User: A phenylalanine on one of the target's helices meets a cluster of binder side chains. The target is a Ruminococcus multidrug transporter, possibly just one domain of it, and the binder is a 90-residue minibinder.

Target: MLQKNDIIKNRQEERIKWIFQRKVGTYLKKLLPKWQETYMERLIKEYISLLNEEKLASEKFWELEKRINKDKRSPGVIVPYRKSDVMMILLKLINDSVITFDDLDEFSDNIKGSLKFITGADQAYQEQGDVTK

Starting binder: MEEDVKELKELLAKEYSPEEMGEEFLKGLRILERIHKEQLPSLVKYVRRQIRNAEKAGNDEELLEKIRTALEIMGYGAISEVEEYEERNQ

Here is the predicted structure of the unmutated complex.
């Protein structure tokens, strides 16, 4: 009983250490400002297009305000807390299309593999091919 | 919210046999949905489907381990966000 519990605790600790590796946070801190600037450049182009539409000025003003409030919920625009989980930030960046897996070259294959599994990138084609109903 | 966080931490830390993993992992996803209602719904749906696929495959241990890793990433991430929010508002 005690030996079994000790082994399980050690495996859990190793798994947690893998998830929260300090090196992953260092890479993210280095890359995130560059990714955010590129993403916000894309957003600015979309806002310019919105403001050029043939609508009333008041409609564009409130539509822009609405878009900015929506867009600032993405980590591609702002990360609200310093304690935010690195893996969760990466997951949200991928999910919001701020980055792609090609942007993750500095991260290990294990990290990329886990992110691909969670987002379905490694299995989406298999499910489409097997759906018979 | 504090009860959901405690329950999720206990679930993530616990040992399960392959036969127990499907039901327990589904329970974990339900807790996660209560904590993070809008930010991960498509990912939760996908992982739920993978749990059911692992069950259909006779509790495929390799797939169950990938699912456990996914649940840990999403679960500990959600816990961290809730705890940061509570610290900021106290």
């Amino acid at each position: 009983m005690l030996q079994k519990n000790d082994i399980i605790k050690n495996r859990q600790e190793e798994r947690i250490k893998w998830i929260f590796q300090r090196k992953v946070g260092t890479y993210l801190k280095k890359l995130l400002p560059k990714w955010q600037e590129t993403y916000m450049e894309r957003l600015i182009k979309e806002y310019i297009s919105l403001l050029n539409e043939e609508k009333l000025a008041s409609e564009k003003f409130w539509e822009l305000e609405k878009r900015i409030n929506k867009d600032k919920r993405s980590p591609g625009v702002i990360v609200p807390y310093r304690k935010s989980d690195v893996m969760m930030i990466l997951l949200k960046l991928i999910n919001d299309s701020v980055i792609t897996f090609d942007d993750l070259d500095e991260f290990s294959d294990n990290i990329k593999g886990s992110l691909k599994f969670i987002t379905g990138a490694d299995q989406a084609y298999q499910e489409q091919g097997d759906v018979t109903k | 919210m504090e009860e959901d966080v405690k329950e999720l931490k206990e679930l993530l830390a616990k040992e399960y046999s392959p036969e127990e993993m499907g039901e327990e992992f589904l329970k974990g996803l339900r807790i996660l949905e209560r904590i993070h209602k809008e930010q991960l719904p498509s990912l939760v749906k996908y992982v739920r489907r993978q749990i059911r696929n692992a069950e259909k495959a006779g509790n495929d241990e390799e797939l169950l381990e990938k699912i456990r890793t996914a649940l840990e990433i999403m679960g500990y991430g959600a816990i961290s966000e809730v705890e940061e929010y509570e610290e900021r508002n106290q």

How does the binder sit?

Model: All structures and binding effects here are computed, with no experimental measurement behind them. The binder's third and fourth helices cover that phenylalanine, target Phe117, and neighbouring Ile118. Each trial alters the best design so far, the template, and is compared with it.

User: The first trial is E81Q. In the fourth helix, binder Glu81 forms a salt bridge with target Lys92. What happens?

Model: Predicted affinity decreases, and the variant cannot be placed reliably. Glutamine is similar in size but neutral, so the charge probably matters. The starting design remains the template.

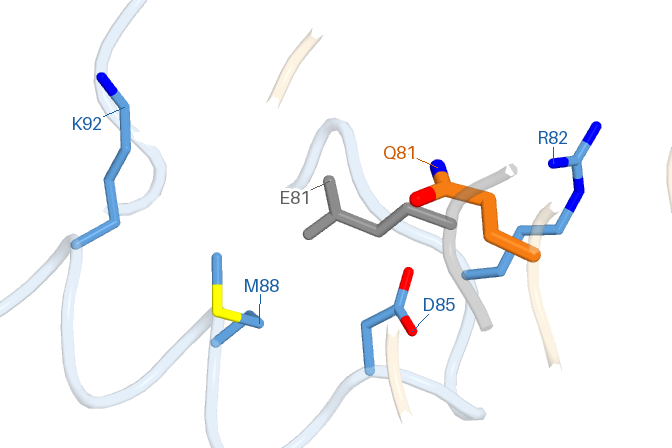
E81Q near target Asp85, Met88 and Lys92, with the old side chain gray, the new one orange and target residues blue. These views use one predicted model apiece and draw its polar contacts as dashes; the description keeps to bonds found in a majority of the models.

User: What about L63N, E72K and Y85L, all in that helix? Binder Leu63 touches target Phe117, Glu72 pairs with target Arg15, and Tyr85 has no stable partner.

Model: There is a large decrease in predicted affinity, with no dependable binding geometry. A polar group beside Phe117 or a positive charge facing Arg15 could be responsible, but the effects cannot be separated.

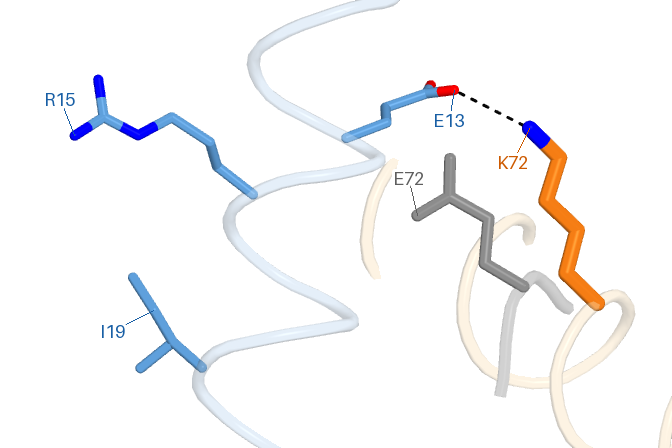
E72K with target Glu13, Arg15 and Ile19.

User: Next come E15Y, R68Y and G77W. The binder's loop residue Glu15 rests on target Ile8, Arg68 lies against the like-charged target Arg15, and Gly77 grazes target Asp85 and Met88.

Model: Predicted affinity decreases sharply, and the placement is uncertain. Tryptophan may not fit where glycine sat, though either tyrosine could also contribute.

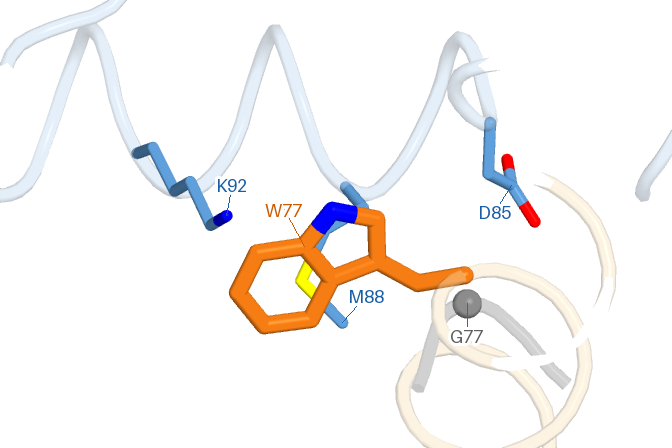
G77W overlaid on the template's pose, with target Asp85, Met88 and Lys92.

User: And E15F alone, replacing that glutamate beside target Ile8?

Model: Predicted affinity decreases here too, with no trustworthy pose. Both aromatic replacements appear in weaker designs, so this loop may prefer glutamate, perhaps because target lysines lie nearby.

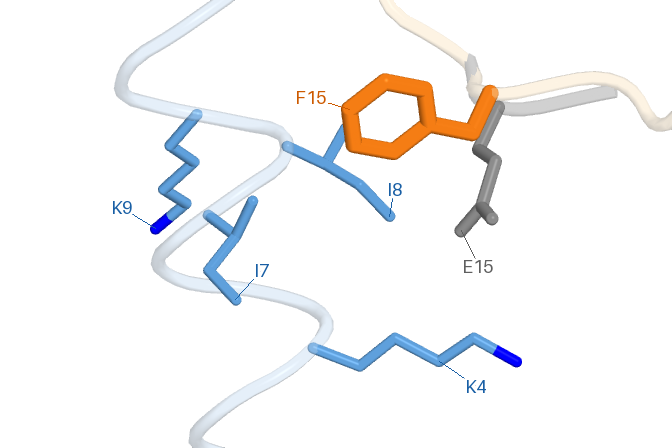
E15F overlaid on the template's pose, with target Lys4, Ile7, Ile8 and Lys9.

User: How do I67V, E72W and E84V fare? Binder Ile67 contacts target Phe117, Glu72 bridges to target Arg15, and Glu84 brushes target Tyr81 and Arg82.

Model: Predicted affinity is essentially unchanged, so the template stays. Val67 still reaches Phe117, while Trp72 and Val84 find no lasting partners. The binder shifts, losing both Glu65's salt bridge to Arg15 and Arg68's unfavorable proximity to it. Those changes may offset one another.

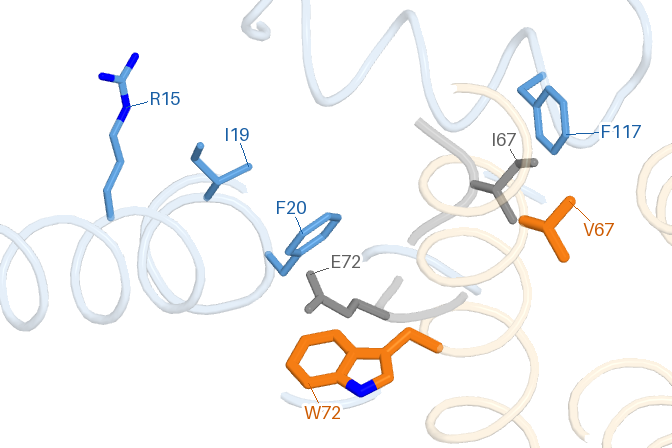
E72W and I67V with target Arg15, Ile19, Phe20 and Phe117.

User: What if E72D just shortens the acid paired with target Arg15?

Model: It makes little difference to predicted affinity and is not kept. Asp72 retains the bridge and touches target Ile19, while binder Glu65 loses its own bridge to Arg15. Position 72 appears tolerant.

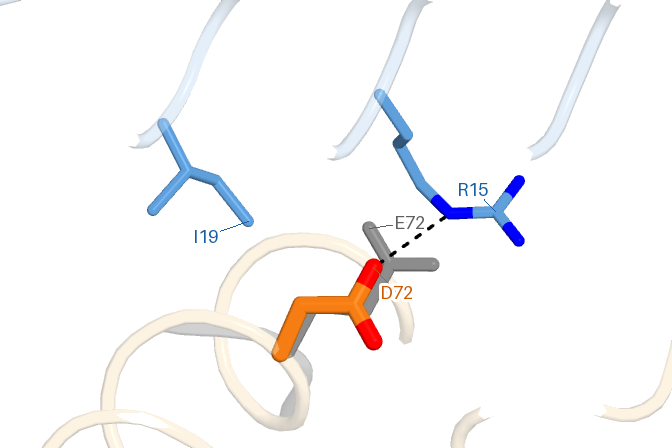
E72D with target Arg15 and Ile19.

User: I73V trims a fourth-helix isoleucine that sits against target Ile19, Met87 and Ile118. What follows?

Model: Predicted affinity decreases, and no reliable complex emerges. Valine is one methyl group smaller and probably fills this hydrophobic patch less well.

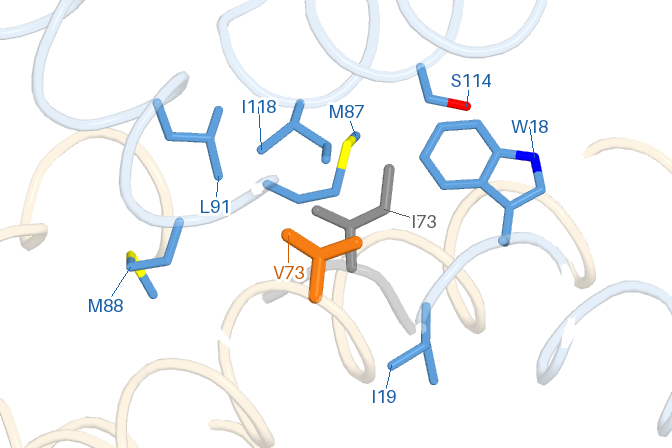
I73V with target residues including Ile19, Met87 and Ile118.

User: Now take Q39F, N53L and S80D. In the binder, second-helix Gln39 hydrogen-bonds to target Lys92, third-helix Asn53 has no regular partner, and fourth-helix Ser80 skims target Asp85.

Model: Predicted affinity increases greatly, and this becomes the template. Leu53 lies against target Phe117 and Glu127. Asp80 hydrogen-bonds to target Ser84, despite the like charge of Asp85 nearby, and Phe39 makes no consistent contact.

The binder also shifts. Its Leu43 leaves target Ile118 for Met88, Lys92 and Asn95, its Tyr46 leaves target Gly120, and its Gln50 leaves Phe117. Extra hydrophobic cover for Phe117 is a plausible benefit, but no substitution can be credited alone.

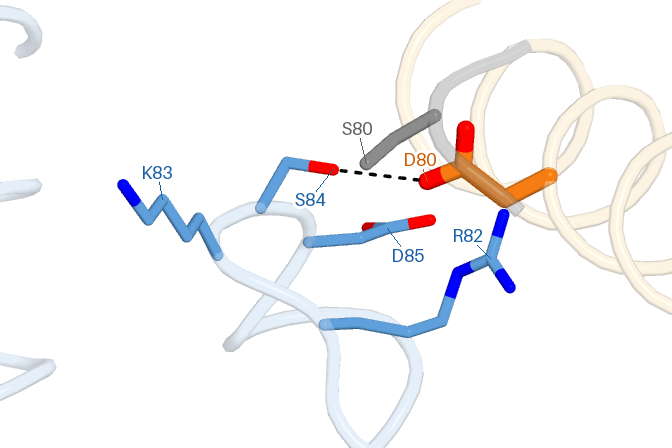
S80D with target Arg82, Lys83, Ser84 and Asp85.

User: On that template, what do T69P, A70F and D80E do? Binder Thr69 lightly contacts target Ser114, Ala70 nestles against target Phe117 and Ile118, and Asp80 bonds to target Ser84.

Model: They bring a steep decrease in predicted affinity. Pro69 has no stable contact, Phe70 keeps only Ile118, and Glu80 moves to target Arg82. Binder Met74 gains target Met88 as Leu43 loses it, and binder Arg49 loses its links to target Asp122 and Tyr125. A mid-helix proline or crowding at position 70 could be the cause.

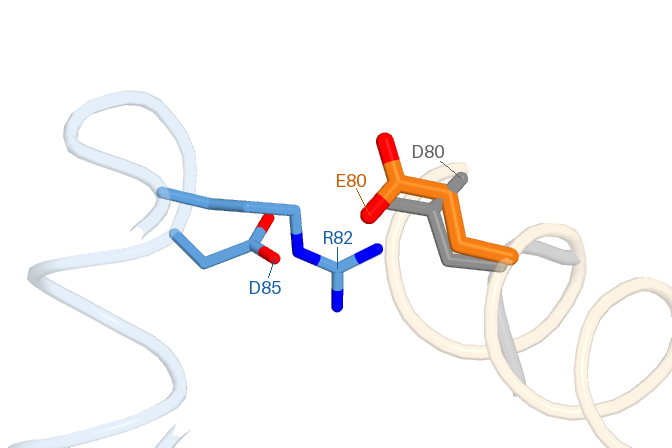
D80E with target Arg82 and Asp85, the old binder overlaid on the new pose.

User: And A13S? In the current pose, this first-helix alanine has no persistent target contact.

Model: Predicted affinity holds about level. Serine finds no partner either, as might be expected away from the interface, and binder Leu43 slips off target Met88. The template stays.

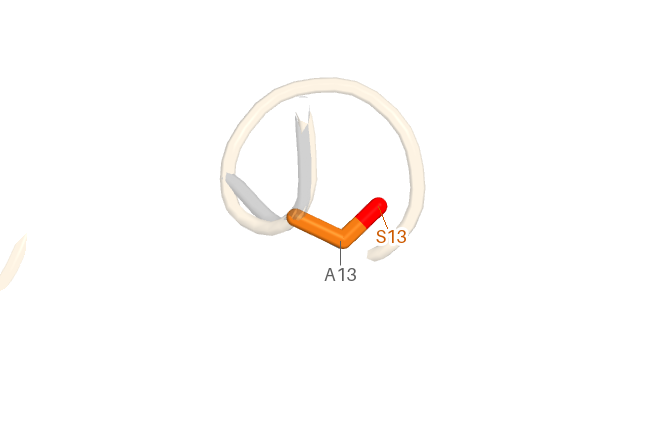
A13S, the old binder overlaid on the new pose, with no target residue close enough to draw.

User: L63I changes the branching of a leucine that now touches target Phe117 and Tyr125. What is the result?

Model: No clear change in predicted affinity, and it is not adopted. Ile63 only grazes Phe117. Binder Leu43 loses target Met88 and binder Arg49 loses target Asp122 and Tyr125, but binder Gln50 regains Phe117, which may partly compensate.

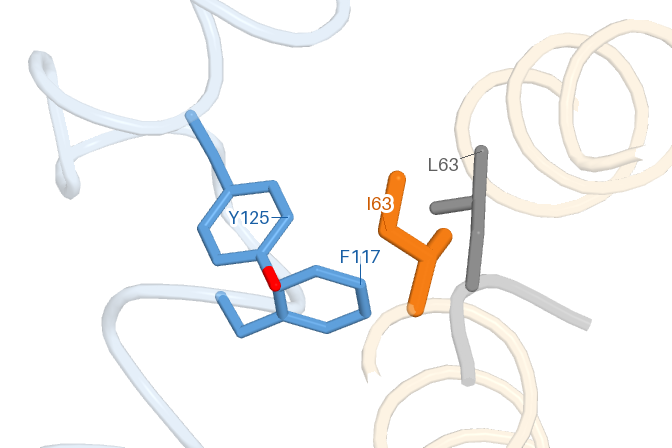
L63I with target Phe117 and Tyr125.

User: What about F39L, where the binder's phenylalanine has no steady partner?

Model: Predicted affinity barely moves, so Phe39 stays. Leu39 also lacks a partner, and binder Leu43 trades target Met88 for Leu91. The earlier gain apparently does not require an aromatic ring here.

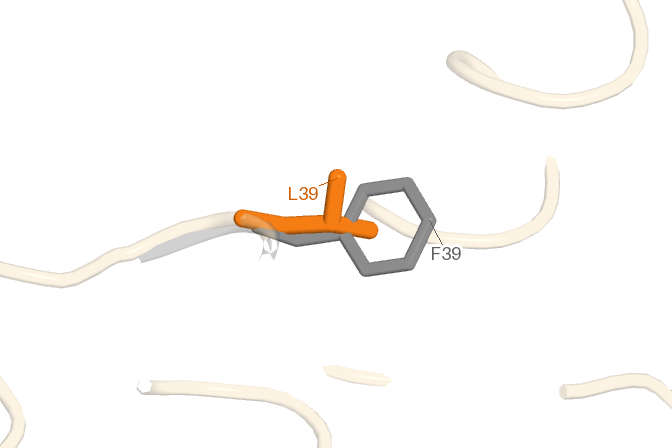
F39L, the old binder overlaid on the new pose, with no target residue close enough to draw.

User: The next trial combines K66F, D80N and E81D. Binder Lys66 lies along target Phe117 and Tyr125, Asp80 bonds to target Ser84, and Glu81 pairs with target Lys92.

Model: Predicted affinity decreases substantially, leaving the pose unresolved. The shorter Asp81 might struggle to reach Lys92, consistent with E81Q, but the other substitutions could matter as much.

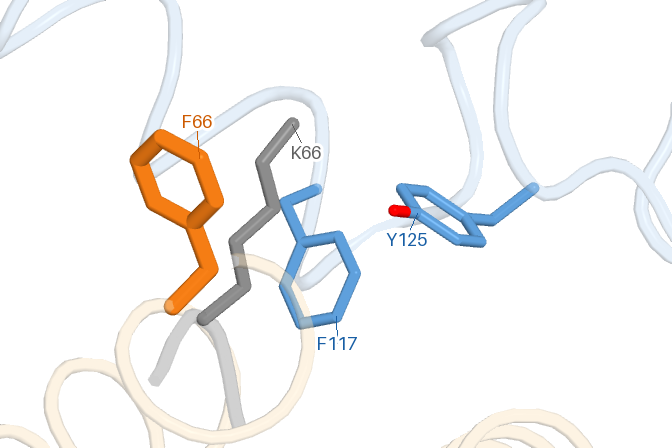
K66F overlaid on the template's pose, with target Phe117 and Tyr125.

User: And Y46R, K66V and A70Y? Binder Tyr46 contacts target Leu91, Ile118 and Thr119 and hydrogen-bonds to Asn95. Binder Lys66 touches target Phe117 and Tyr125, and Ala70 touches Phe117 and Ile118.

Model: The decrease in predicted affinity is large, with no credible placement. Arginine puts a charge on a largely hydrophobic surface, valine has less reach than lysine, and tyrosine may crowd position 70. Any of these could contribute.

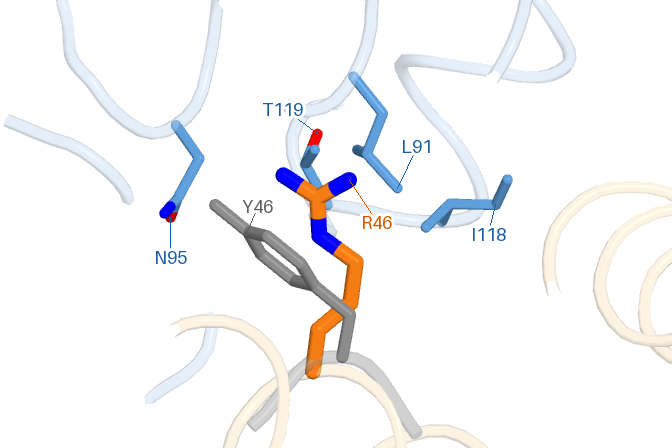
Y46R overlaid on the template's pose, with target Leu91, Asn95, Ile118 and Thr119.

User: K45P puts proline early in the third helix, where binder Lys45 hydrogen-bonds to target Asn95. How does it do?

Model: Predicted affinity increases, making this the new template. Pro45 has no lasting target contact, but binder Ser42 now bonds to Asn95 and binder Gln50 returns to target Phe117. Proline often disrupts helices, yet here it may adjust the helix's start favorably. The contacts alone do not establish that.

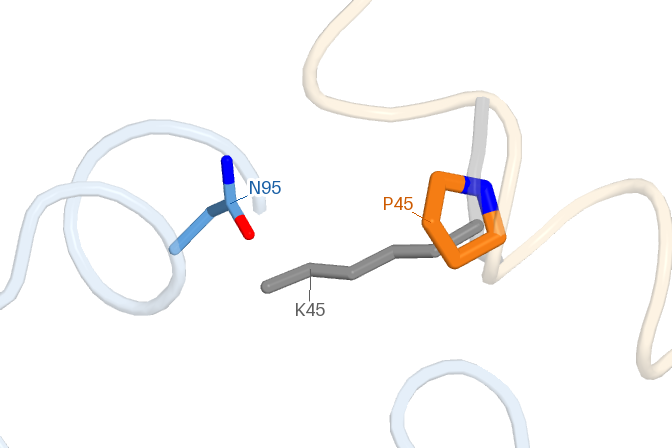
K45P with target Asn95.

User: What of H36T, Q50N and I67F? Binder His36, in the second helix, brushes target Met88, while Gln50 and Ile67 both meet target Phe117.

Model: Together they decrease predicted affinity. Thr36 has no stable contact, Asn50 bonds to the backbone of target Ile118, and Phe67 stays on Phe117. Binder Leu53 swaps Phe117 for target Glu127, binder Arg49 loses target Asp122, and binder Glu84 loses target Pro80. The larger ring may displace its neighbours, though nothing isolates it.

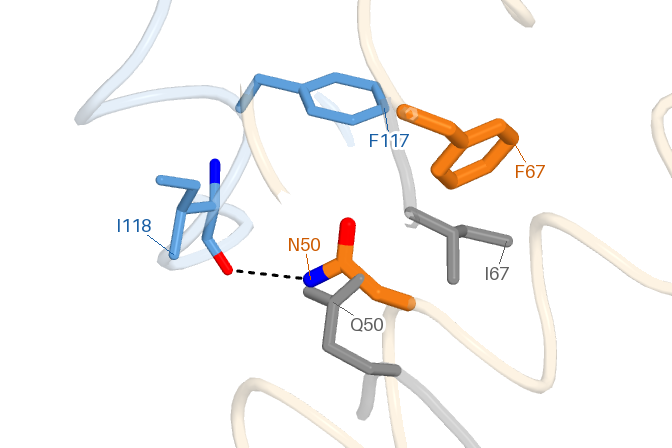
Q50N and I67F with target Phe117 and Ile118.

User: Consider R49T, L53I and K66D. Binder Arg49 bonds to the backbone of target Phe117 and Tyr125, rests on Gly120, and forms salt bridges with Asp122 and Asp130. Binder Leu53 touches Phe117, and Lys66 touches Phe117 and Tyr125.

Model: Predicted affinity decreases by a wide margin. Ile53 reaches Phe117 and Tyr125, and Asp66 keeps Phe117, but Thr49 holds none of the arginine's contacts. Binder Arg52 also loses its bridge to target Glu127. Losing the grip on this acidic loop is a likely cause, though Asp66 could add repulsion.

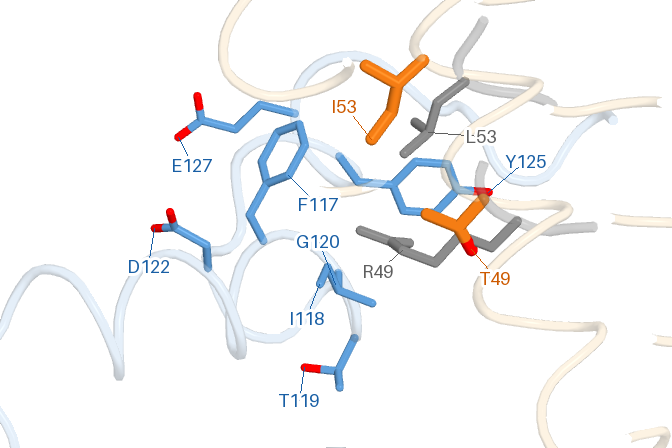
R49T and L53I with target residues including Phe117, Asp122, Tyr125 and Glu127.

User: Which design is best overall, and what does this target want?

Model: The best carries Q39F, K45P, N53L and S80D. Its predicted affinity is far above the start's, and its modelled interface is confident.

Final binder: MEEDVKELKELLAKEYSPEEMGEEFLKGLRILERIHKEFLPSLVPYVRRQIRLAEKAGNDEELLEKIRTALEIMGYGAIDEVEEYEERNQ

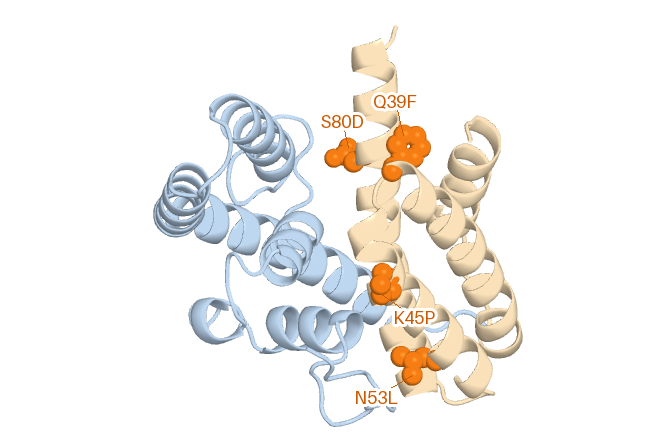
The final complex, with the target pale blue, the binder pale orange and side chains that differ from the start as orange spheres.

The predictions favor surrounding target Phe117 with aliphatic surface from binder Leu53, Leu63, Ile67, a small Ala70 and the chains of Gln50 and Lys66. Beside these, binder Tyr46, Ile73 and Met74 cover the patch formed by target Met87, Leu91 and Ile118, with isoleucine preferred to valine at position 73.

Around that core, they favor matching charges: binder Arg49 and Arg52 toward the target's acidic loop, and binder Glu81 toward target Lys92. Binder Ser42 and Tyr46 supply hydrogen bonds to target Asn95, with proline preferred to lysine at binder position 45. Binder positions 13, 39 and 72 tolerate some change.

The predictions argue against neutralizing binder Glu81, trimming Ile73 or placing an aromatic ring at position 15. Rings at positions 66, 67, 70 or 77 and the removal of Arg49 also look unfavorable, though that evidence comes only from combined substitutions.